Substitutions in a minibinder against Paenibacillus pullulanase

Target, Paenibacillus pullulanase (possibly a single domain): MDIRYLYNLIEGHVILPSELIANVKLPNYEFVKFSNGYTGLIVETRCALNDGAIVDFTYYFDKQDKLLKLISQNGSLSEVLFDRELEVQKFMRDIKGKVPETV

Starting minibinder: GRPPPIPPEDLSAILSRLLRGGFTSDEAARVLAAILSGENRVELPSDDEDTVIVVEVRRENGRVTIYLIRVPRRQ

Co-folded model of the target and the binder:
């Protein structure tokens, strides 16, 4: 994992709100809804997966439309699929683990 | 009674999000016209003859939420 990955995590767009809004036209999307939250736009989607499961996704964006967090809800099972702060922390720990202990 | 007016800055943000999401200026104008006339629901064409895109404007906990829902077209 290199410094370009960290740059893309912090400065890049993992997915855009406009892409999610456009996805309402796709057959496996049941709805897309959006509203302004305190940190940025919140987008919720309901998707039918190939196995017939209906899964809700919640995307939290910052004020520059960069993804902060993605949560899925499948019935009672809730999962965090992406968390930018955690991904940055994991990358920073990986770098520190590659620096050999001196003397 | 009448629904409360949506602030102009929220209207502008809604229209911008729809346009960036690939809705046409005519479709965005229809949503605006419906909102200004006090309606909370607009049907827009979809790419599929068998469906329409419903745009609903809901006021939840002091927040304006835009729902985009693909539904079967009624014949």
């Amino acid at each position: 994992m290199d410094i370009r990955y960290l740059y893309n995590l912090i400065e890049g767009h993992v997915i855009l709100p406009s892409e999610l809004i456009a996805n309402v036209k796709l057959p496996n999307y049941e709805f897309v809804k959006f509203s302004n939250g305190y940190t940025g736009l919140i987008v919720e989607t309901r998707c039918a997966l190939n196995d017939g499961a209906i899964v809700d996704f919640t995307y939290y964006f910052d004020k520059q439309d960069k993804l902060l967090k993605l949560i899925s809800q499948n019935g009672s099972l809730s999962e965090v699929l992406f968390d930018r702060e955690l991904e940055v922390q994991k990358f920073m720990r990986d770098i520190k683990g590659k620096v050999p202990e001196t003397v | 009674g009448r629904p409360p007016p949506i602030p102009p800055e929220d209207l502008s943000a809604i229209l911008s999000r729809l346009l960036r999401g690939g809705f046409t200026s005519d479709e965005a104008a229809r949503v605006l016209a419906a909102i200004l006339s006090g309606e909370n629901r607009v049907e827009l064409p979809s790419d599929d003859e068998d469906t329409v895109i419903v745009v609903e404007v809901r006021r939840e906990n002091g927040r304006v939420t835009i729902y985009l829902i693909r539904v079967p077209r009624r014949q």

All structures and outcomes described here are computed predictions, and none has been measured in the laboratory.

1. Glutamate in place of Ala13 and valine in place of Ile66 are together predicted to boost binding over the starting binder. In the binder's first helix, Glu13 forms a hydrogen bond to target Asn36, where alanine had no stable contact. In its third strand, the smaller Val66 keeps both the backbone hydrogen bond and the packing with target Phe34. Binder Arg70 also gains hydrogen bonds to the backbone of target Val24 and Glu30. Neither substitution can be credited alone, and the candidate carrying both becomes the reference.

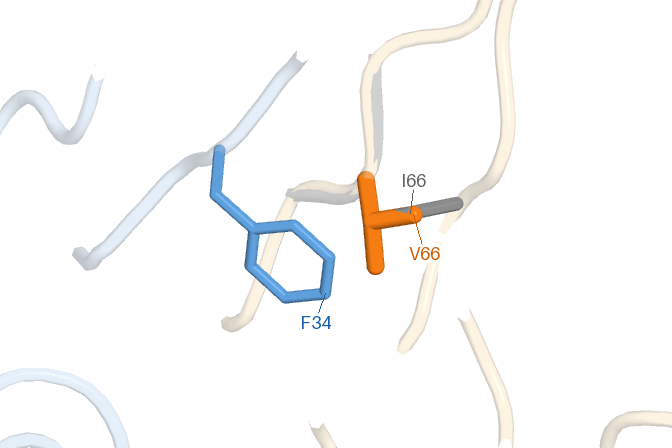
Valine in place of binder Ile66 beside target Phe34, with the old side chain gray, the new one orange and the target blue. The close-ups each come from a single predicted structure, whose polar contacts are dashed; only those that persist from model to model count as bonds in the text.

2. Methionine in place of Arg17, combined with lysine in place of Val66, is predicted to diminish binding sharply. In the reference, Arg17 lies against target Phe34 and Leu41 and forms a salt bridge with target Asp65, while Val66 also meets Phe34. The candidate cannot be placed reliably on the target. A charged lysine beside the aromatic ring is a plausible cause, although the two substitutions are not separated. Neither is kept.

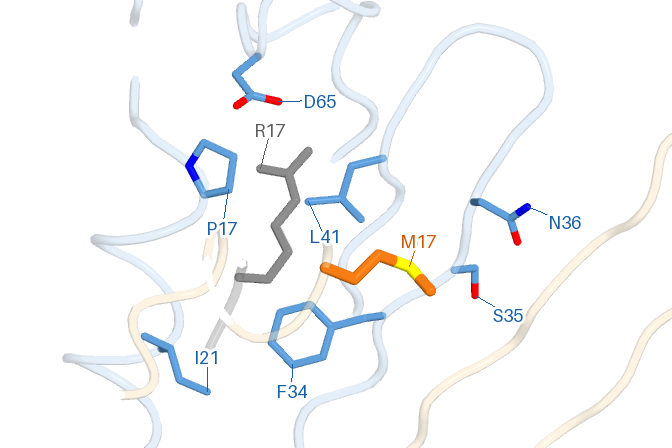
Methionine in place of binder Arg17, with target residues including Phe34, Leu41 and Asp65.

3. Leucine in place of Arg17 is predicted to boost binding. Leu17 gives up the salt bridge to target Asp65 and the contact with Leu41, and rests against target Phe34 and Ser35. Binder Arg20 now meets Leu41, and binder Phe23 and Leu68 gain contact with Phe34. Closer nonpolar packing around this ring may outweigh the losses, which include the contacts of binder Glu13, Phe23 and Thr65 with target Asn36, Ile21 and Ser35, respectively. This candidate becomes the reference.

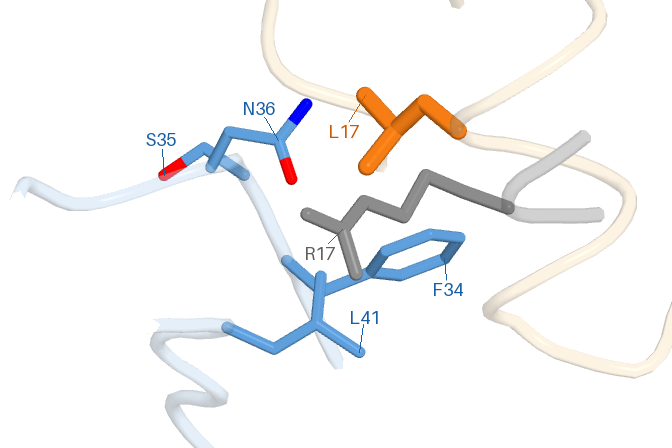
Leucine in place of binder Arg17 near target Phe34, Ser35, Asn36 and Leu41, with the old binder overlaid on the new pose.

4. With leucine in place of Thr65 and aspartate in place of Leu68, predicted binding is greatly diminished. Both sites are in the binder's third strand, where Thr65 contacts target Lys33 and Leu68 sits among target Ile21, Val24 and Phe34. No dependable bound arrangement emerges for the candidate. Burying a carboxylate in that hydrophobic patch is probably costly, but a contribution from position 65 cannot be excluded. The reference stands.

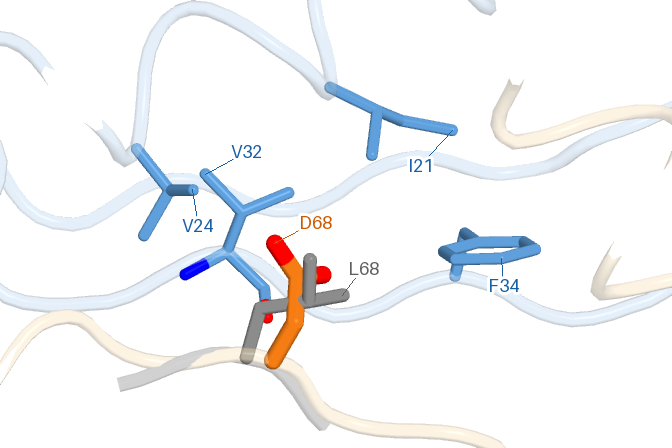
Aspartate in place of binder Leu68, overlaid on the reference pose with target Ile21, Val24, Val32 and Phe34.

5. Glutamate in place of Ile69 is predicted to boost binding. This third-strand isoleucine only grazes target Val24, Glu30 and Phe31, and glutamate makes similarly marginal contact with Val24 and Glu30. The contacts do not explain the gain, though a polar side chain may suit a position so little buried by the target. Glu69 is carried forward in the new reference.

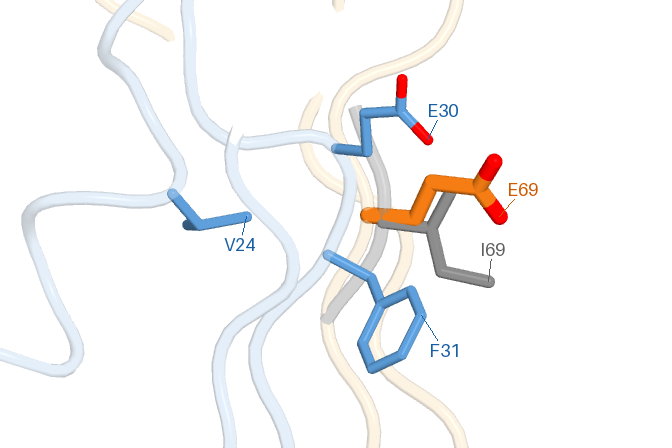
Glutamate in place of binder Ile69, with target Val24, Glu30 and Phe31.

6. Glutamine in place of Thr65 leaves predicted binding essentially unchanged. Either side chain lies against target Lys33, which suggests that this site accepts uncharged polar residues of different length and branching. The reference keeps threonine.

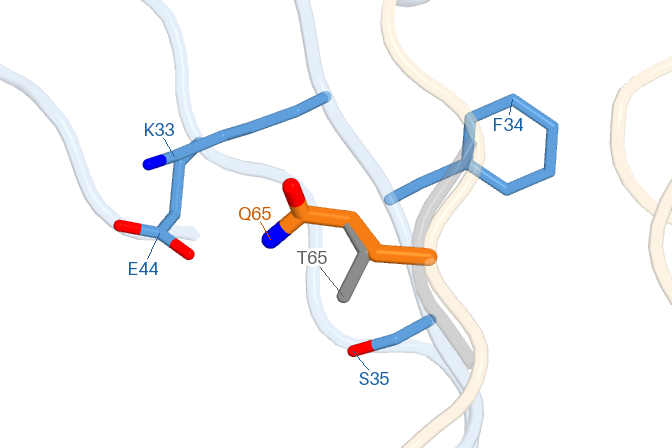
Glutamine in place of binder Thr65, with target Lys33, Phe34, Ser35 and Glu44.

7. Tryptophan in place of Arg70 is predicted to diminish binding strongly. From the binder's third strand, Arg70 forms hydrogen bonds to the backbone of target Val24, Leu26, Pro27 and Tyr29, where a helix gives way to a loop. Tryptophan contacts target Val24 and Lys25 but does not reproduce this network. Binder Asp47, Ile53 and Leu68 also lose contact with target Lys25, Val24 and Ile21, respectively. New contacts from binder Glu13 and Leu17 to target Asn36 apparently do not compensate, and Arg70 stays.

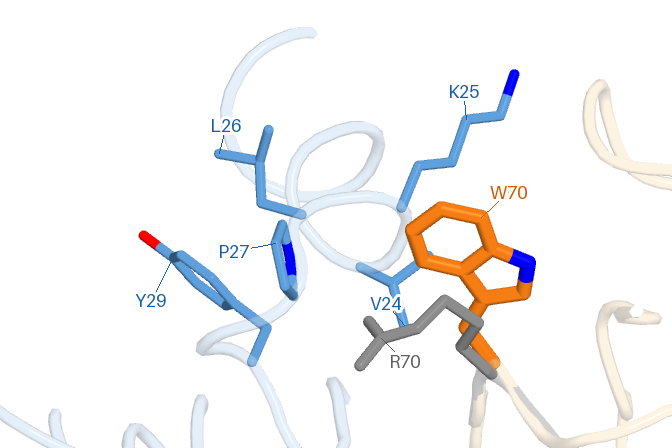
Tryptophan in place of binder Arg70, with target Val24, Lys25, Leu26, Pro27 and Tyr29.

8. Arginine in place of Val66 greatly diminishes predicted binding. Valine pairs with the backbone of target Phe34 and packs against that residue, whereas the candidate has no trustworthy modelled complex. The result is consistent with lysine having harmed candidate 2: a long, charged side chain seems to fit poorly where a compact, strand-favoring one meets the target. Val66 is retained.

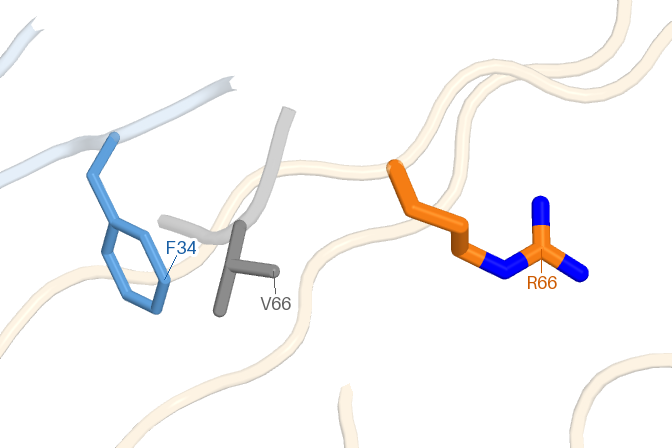
Arginine in place of binder Val66, overlaid on the reference pose beside target Phe34.

9. Isoleucine in place of Arg20, together with glutamine in place of Pro45, is predicted to diminish binding. Arg20 extends from the binder's first helix across target Leu41 and forms a salt bridge with target Asp65. Isoleucine only brushes target Pro17, Ser18 and Leu41. In a binder loop, Gln45 loses proline's faint contact with target Lys25, and binder Arg70 loses its bond to target Val24. The missing salt bridge and packing are likely contributors, but their effect is not isolated. Both substitutions are dropped.

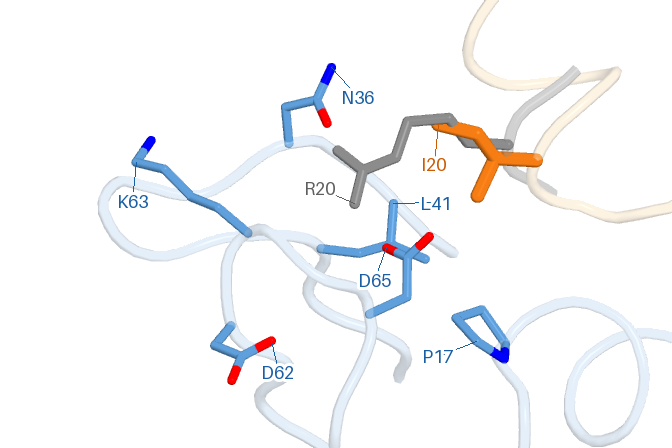
Isoleucine in place of binder Arg20, with target residues including Pro17, Leu41 and Asp65.

10. Predicted binding is diminished by isoleucine in place of Leu68 with tryptophan in place of Glu69. Ile68 keeps the backbone bond to target Val32 and the packing with target Val24 and Phe34, but no longer reaches Ile21. Trp69 gains contact with target Phe31. Other contacts form with target Asn36 and Lys25, while binder Phe23, Asp47 and Ile53 each lose packing. Altered branching at position 68 or added bulk at 69 could shift the fit, and the reference is unchanged.

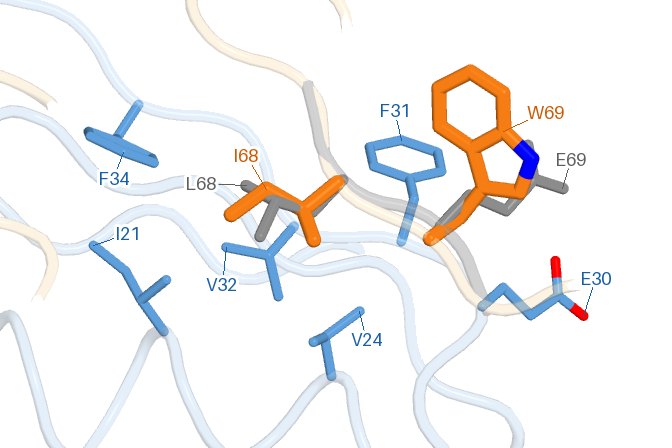
Isoleucine in place of binder Leu68 and tryptophan in place of Glu69, with target residues including Ile21, Val24, Phe31 and Phe34.

11. Asparagine in place of Gly21 and tryptophan in place of Asp47 are predicted to diminish binding severely. Gly21, in the binder's first helix, lightly touches target Ser18, Ile21 and Phe34, and asparagine makes fuller contact with Ile21 and Phe34. Loop residue 47 still meets target Lys25 but no longer offers an opposite charge. Binder Arg20, Ile53 and Arg70 lose packing with target Leu41, Lys25 and Pro27, respectively. Either larger side chain might displace the binder, and neither is adopted.

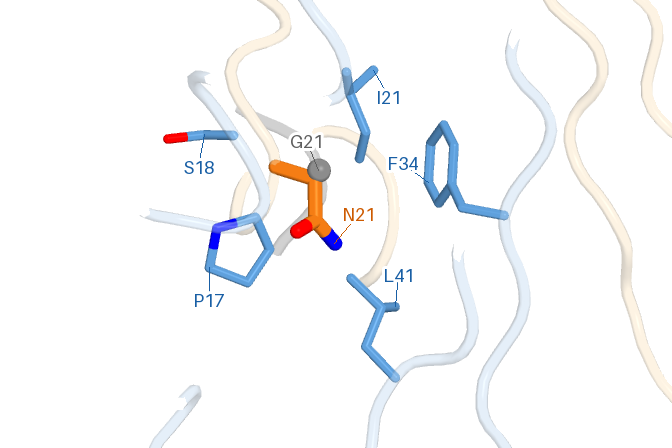
Asparagine in place of binder Gly21, with target residues including Ser18, Ile21 and Phe34.

12. Alanine in place of Leu17 is predicted to diminish binding greatly. Leucine covers target Phe34 and Ser35, and without it the binder's position on the target is uncertain. Since both arginine and leucine reach Phe34 from this site, a methyl group is probably too short. The reference keeps Leu17.

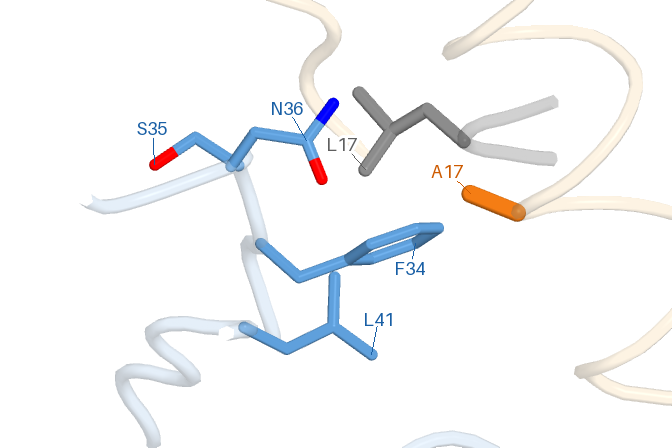
Alanine in place of binder Leu17, overlaid on the reference pose with target Phe34, Ser35, Asn36 and Leu41.

13. With glutamate in place of Arg70, predicted binding diminishes steeply. Glutamate rests against target Lys25, but its carboxylate cannot donate hydrogen bonds to backbone carbonyls as arginine does. Binder Ile53 loses target Val24 and Lys25, and binder Leu68 loses target Ile21. Together with candidate 7, this suggests that neither bulk nor a charge opposite to Lys25 replaces the arginine network. Arg70 is retained.

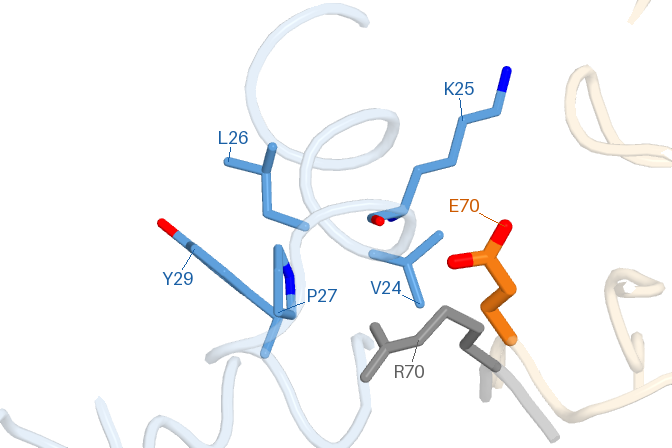
Glutamate in place of binder Arg70, with target Val24, Lys25, Leu26, Pro27 and Tyr29.

14. Phenylalanine in place of Gly21 is predicted to diminish binding sharply. Where glycine makes little contact, the ring engages target Pro17, Ile21, Phe34 and Val43. However, binder Ile53 leaves target Val24 and Lys25, and binder Arg70 trades its bond to target Leu26 for one to Lys25. The ring may act as a wedge where glycine lets the helix approach closely, so that local contacts come at the expense of the wider fit. Gly21 stays.

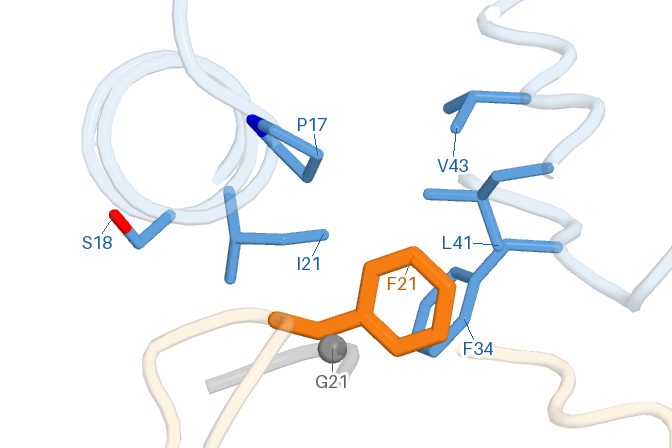
Phenylalanine in place of binder Gly21, with target residues including Pro17, Ile21, Phe34 and Val43.

15. Tryptophan in place of both Leu17 and Phe23 greatly diminishes predicted binding. In the reference, these helix and loop residues converge on target Phe34. The candidate yields no reliable complex. Two indole rings may overcrowd the space, although their separate effects are unknown, and neither is carried forward.

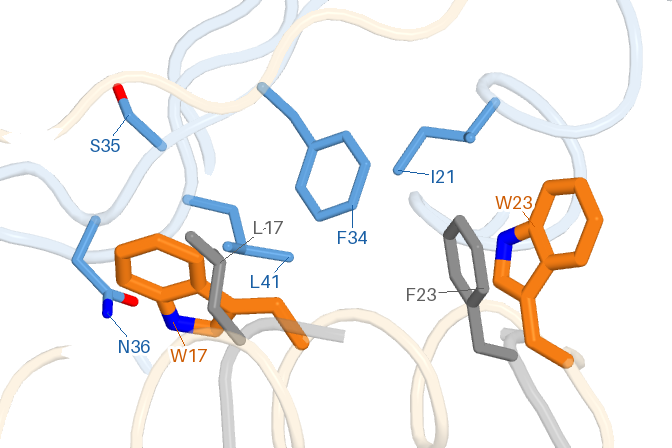
Tryptophan in place of binder Leu17 and Phe23, overlaid on the reference pose with target residues including Ile21, Phe34 and Ser35.

16. Proline in place of Arg20 is predicted to diminish binding strongly. Proline contacts target Ser18, giving up the packing with target Leu41 and the salt bridge to Asp65. Binder Leu17 exchanges target Ser35 for Ile21 and Leu41, and binder Phe23 and Asp47 lose target Phe34 and Lys25, respectively. Lacking a backbone amide hydrogen, proline may also distort the helix, which could explain a larger loss than in candidate 9. The reference stands.

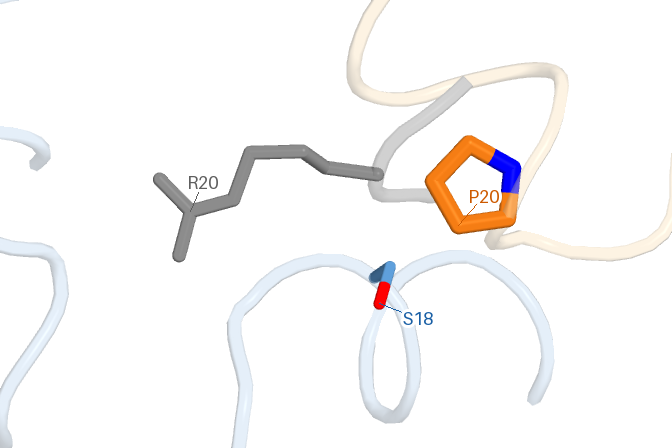
Proline in place of binder Arg20 near target Ser18, with the old binder overlaid on the new pose.

17. Histidine in place of Leu68 is predicted to diminish binding severely. Leucine fills the patch formed by target Ile21, Val24 and Phe34 while its backbone pairs with target Val32. No well-defined binding mode is found with histidine. A rigid, polar ring probably suits this nonpolar site poorly, in line with the proposed effect of aspartate in candidate 4. Leu68 is kept.

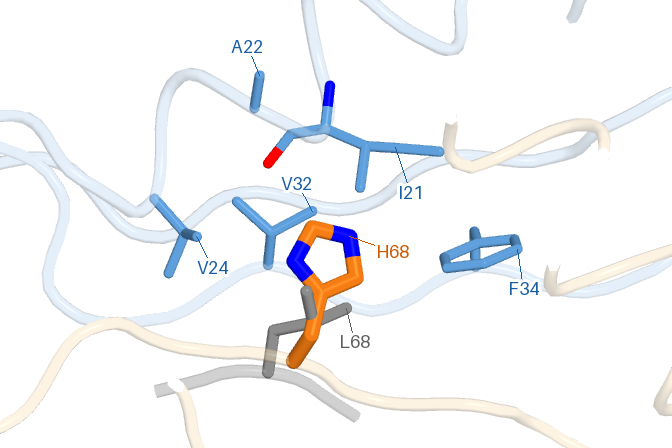
Histidine in place of binder Leu68, overlaid on the reference pose with target residues including Ile21, Val24, Val32 and Phe34.

Candidate 5 is the best design overall, with predicted binding far above that of the starting binder and a confidently modelled interface. It differs from the start in carrying Glu13, Leu17, Val66 and Glu69.

Final minibinder: GRPPPIPPEDLSEILSLLLRGGFTSDEAARVLAAILSGENRVELPSDDEDTVIVVEVRRENGRVTVYLERVPRRQ

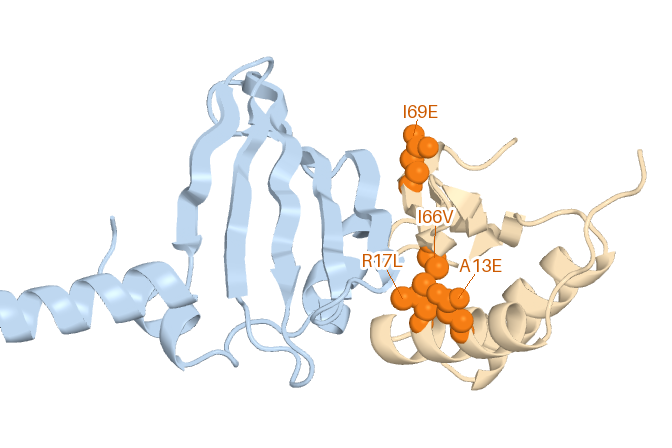
The whole final complex, with the target pale blue, the binder pale orange and side chains that differ from the start as orange spheres.

For this target, the predictions favor a binder strand that pairs with the backbone of target Val32 and Phe34, supported by nonpolar packing around target Ile21, Val24 and Phe34. On the binder, that means a compact hydrophobic residue such as valine at 66 and leucine at 17 and 68, with Phe23 and Ile53 adding contact. Arginine is favored at 70, where it bonds to the target backbone between Val24 and Tyr29, and at 20, where it reaches target Leu41 and Asp65. Binder position 21 fares best as glycine, 69 prefers glutamate to isoleucine, and 65 accepts threonine or glutamine. The predictions disfavor charged side chains at 66, polar ones at 68, truncation to alanine at 17, proline at 20, bulk at 21 and loss of the arginine at 70, even where the replacement makes new contacts of its own.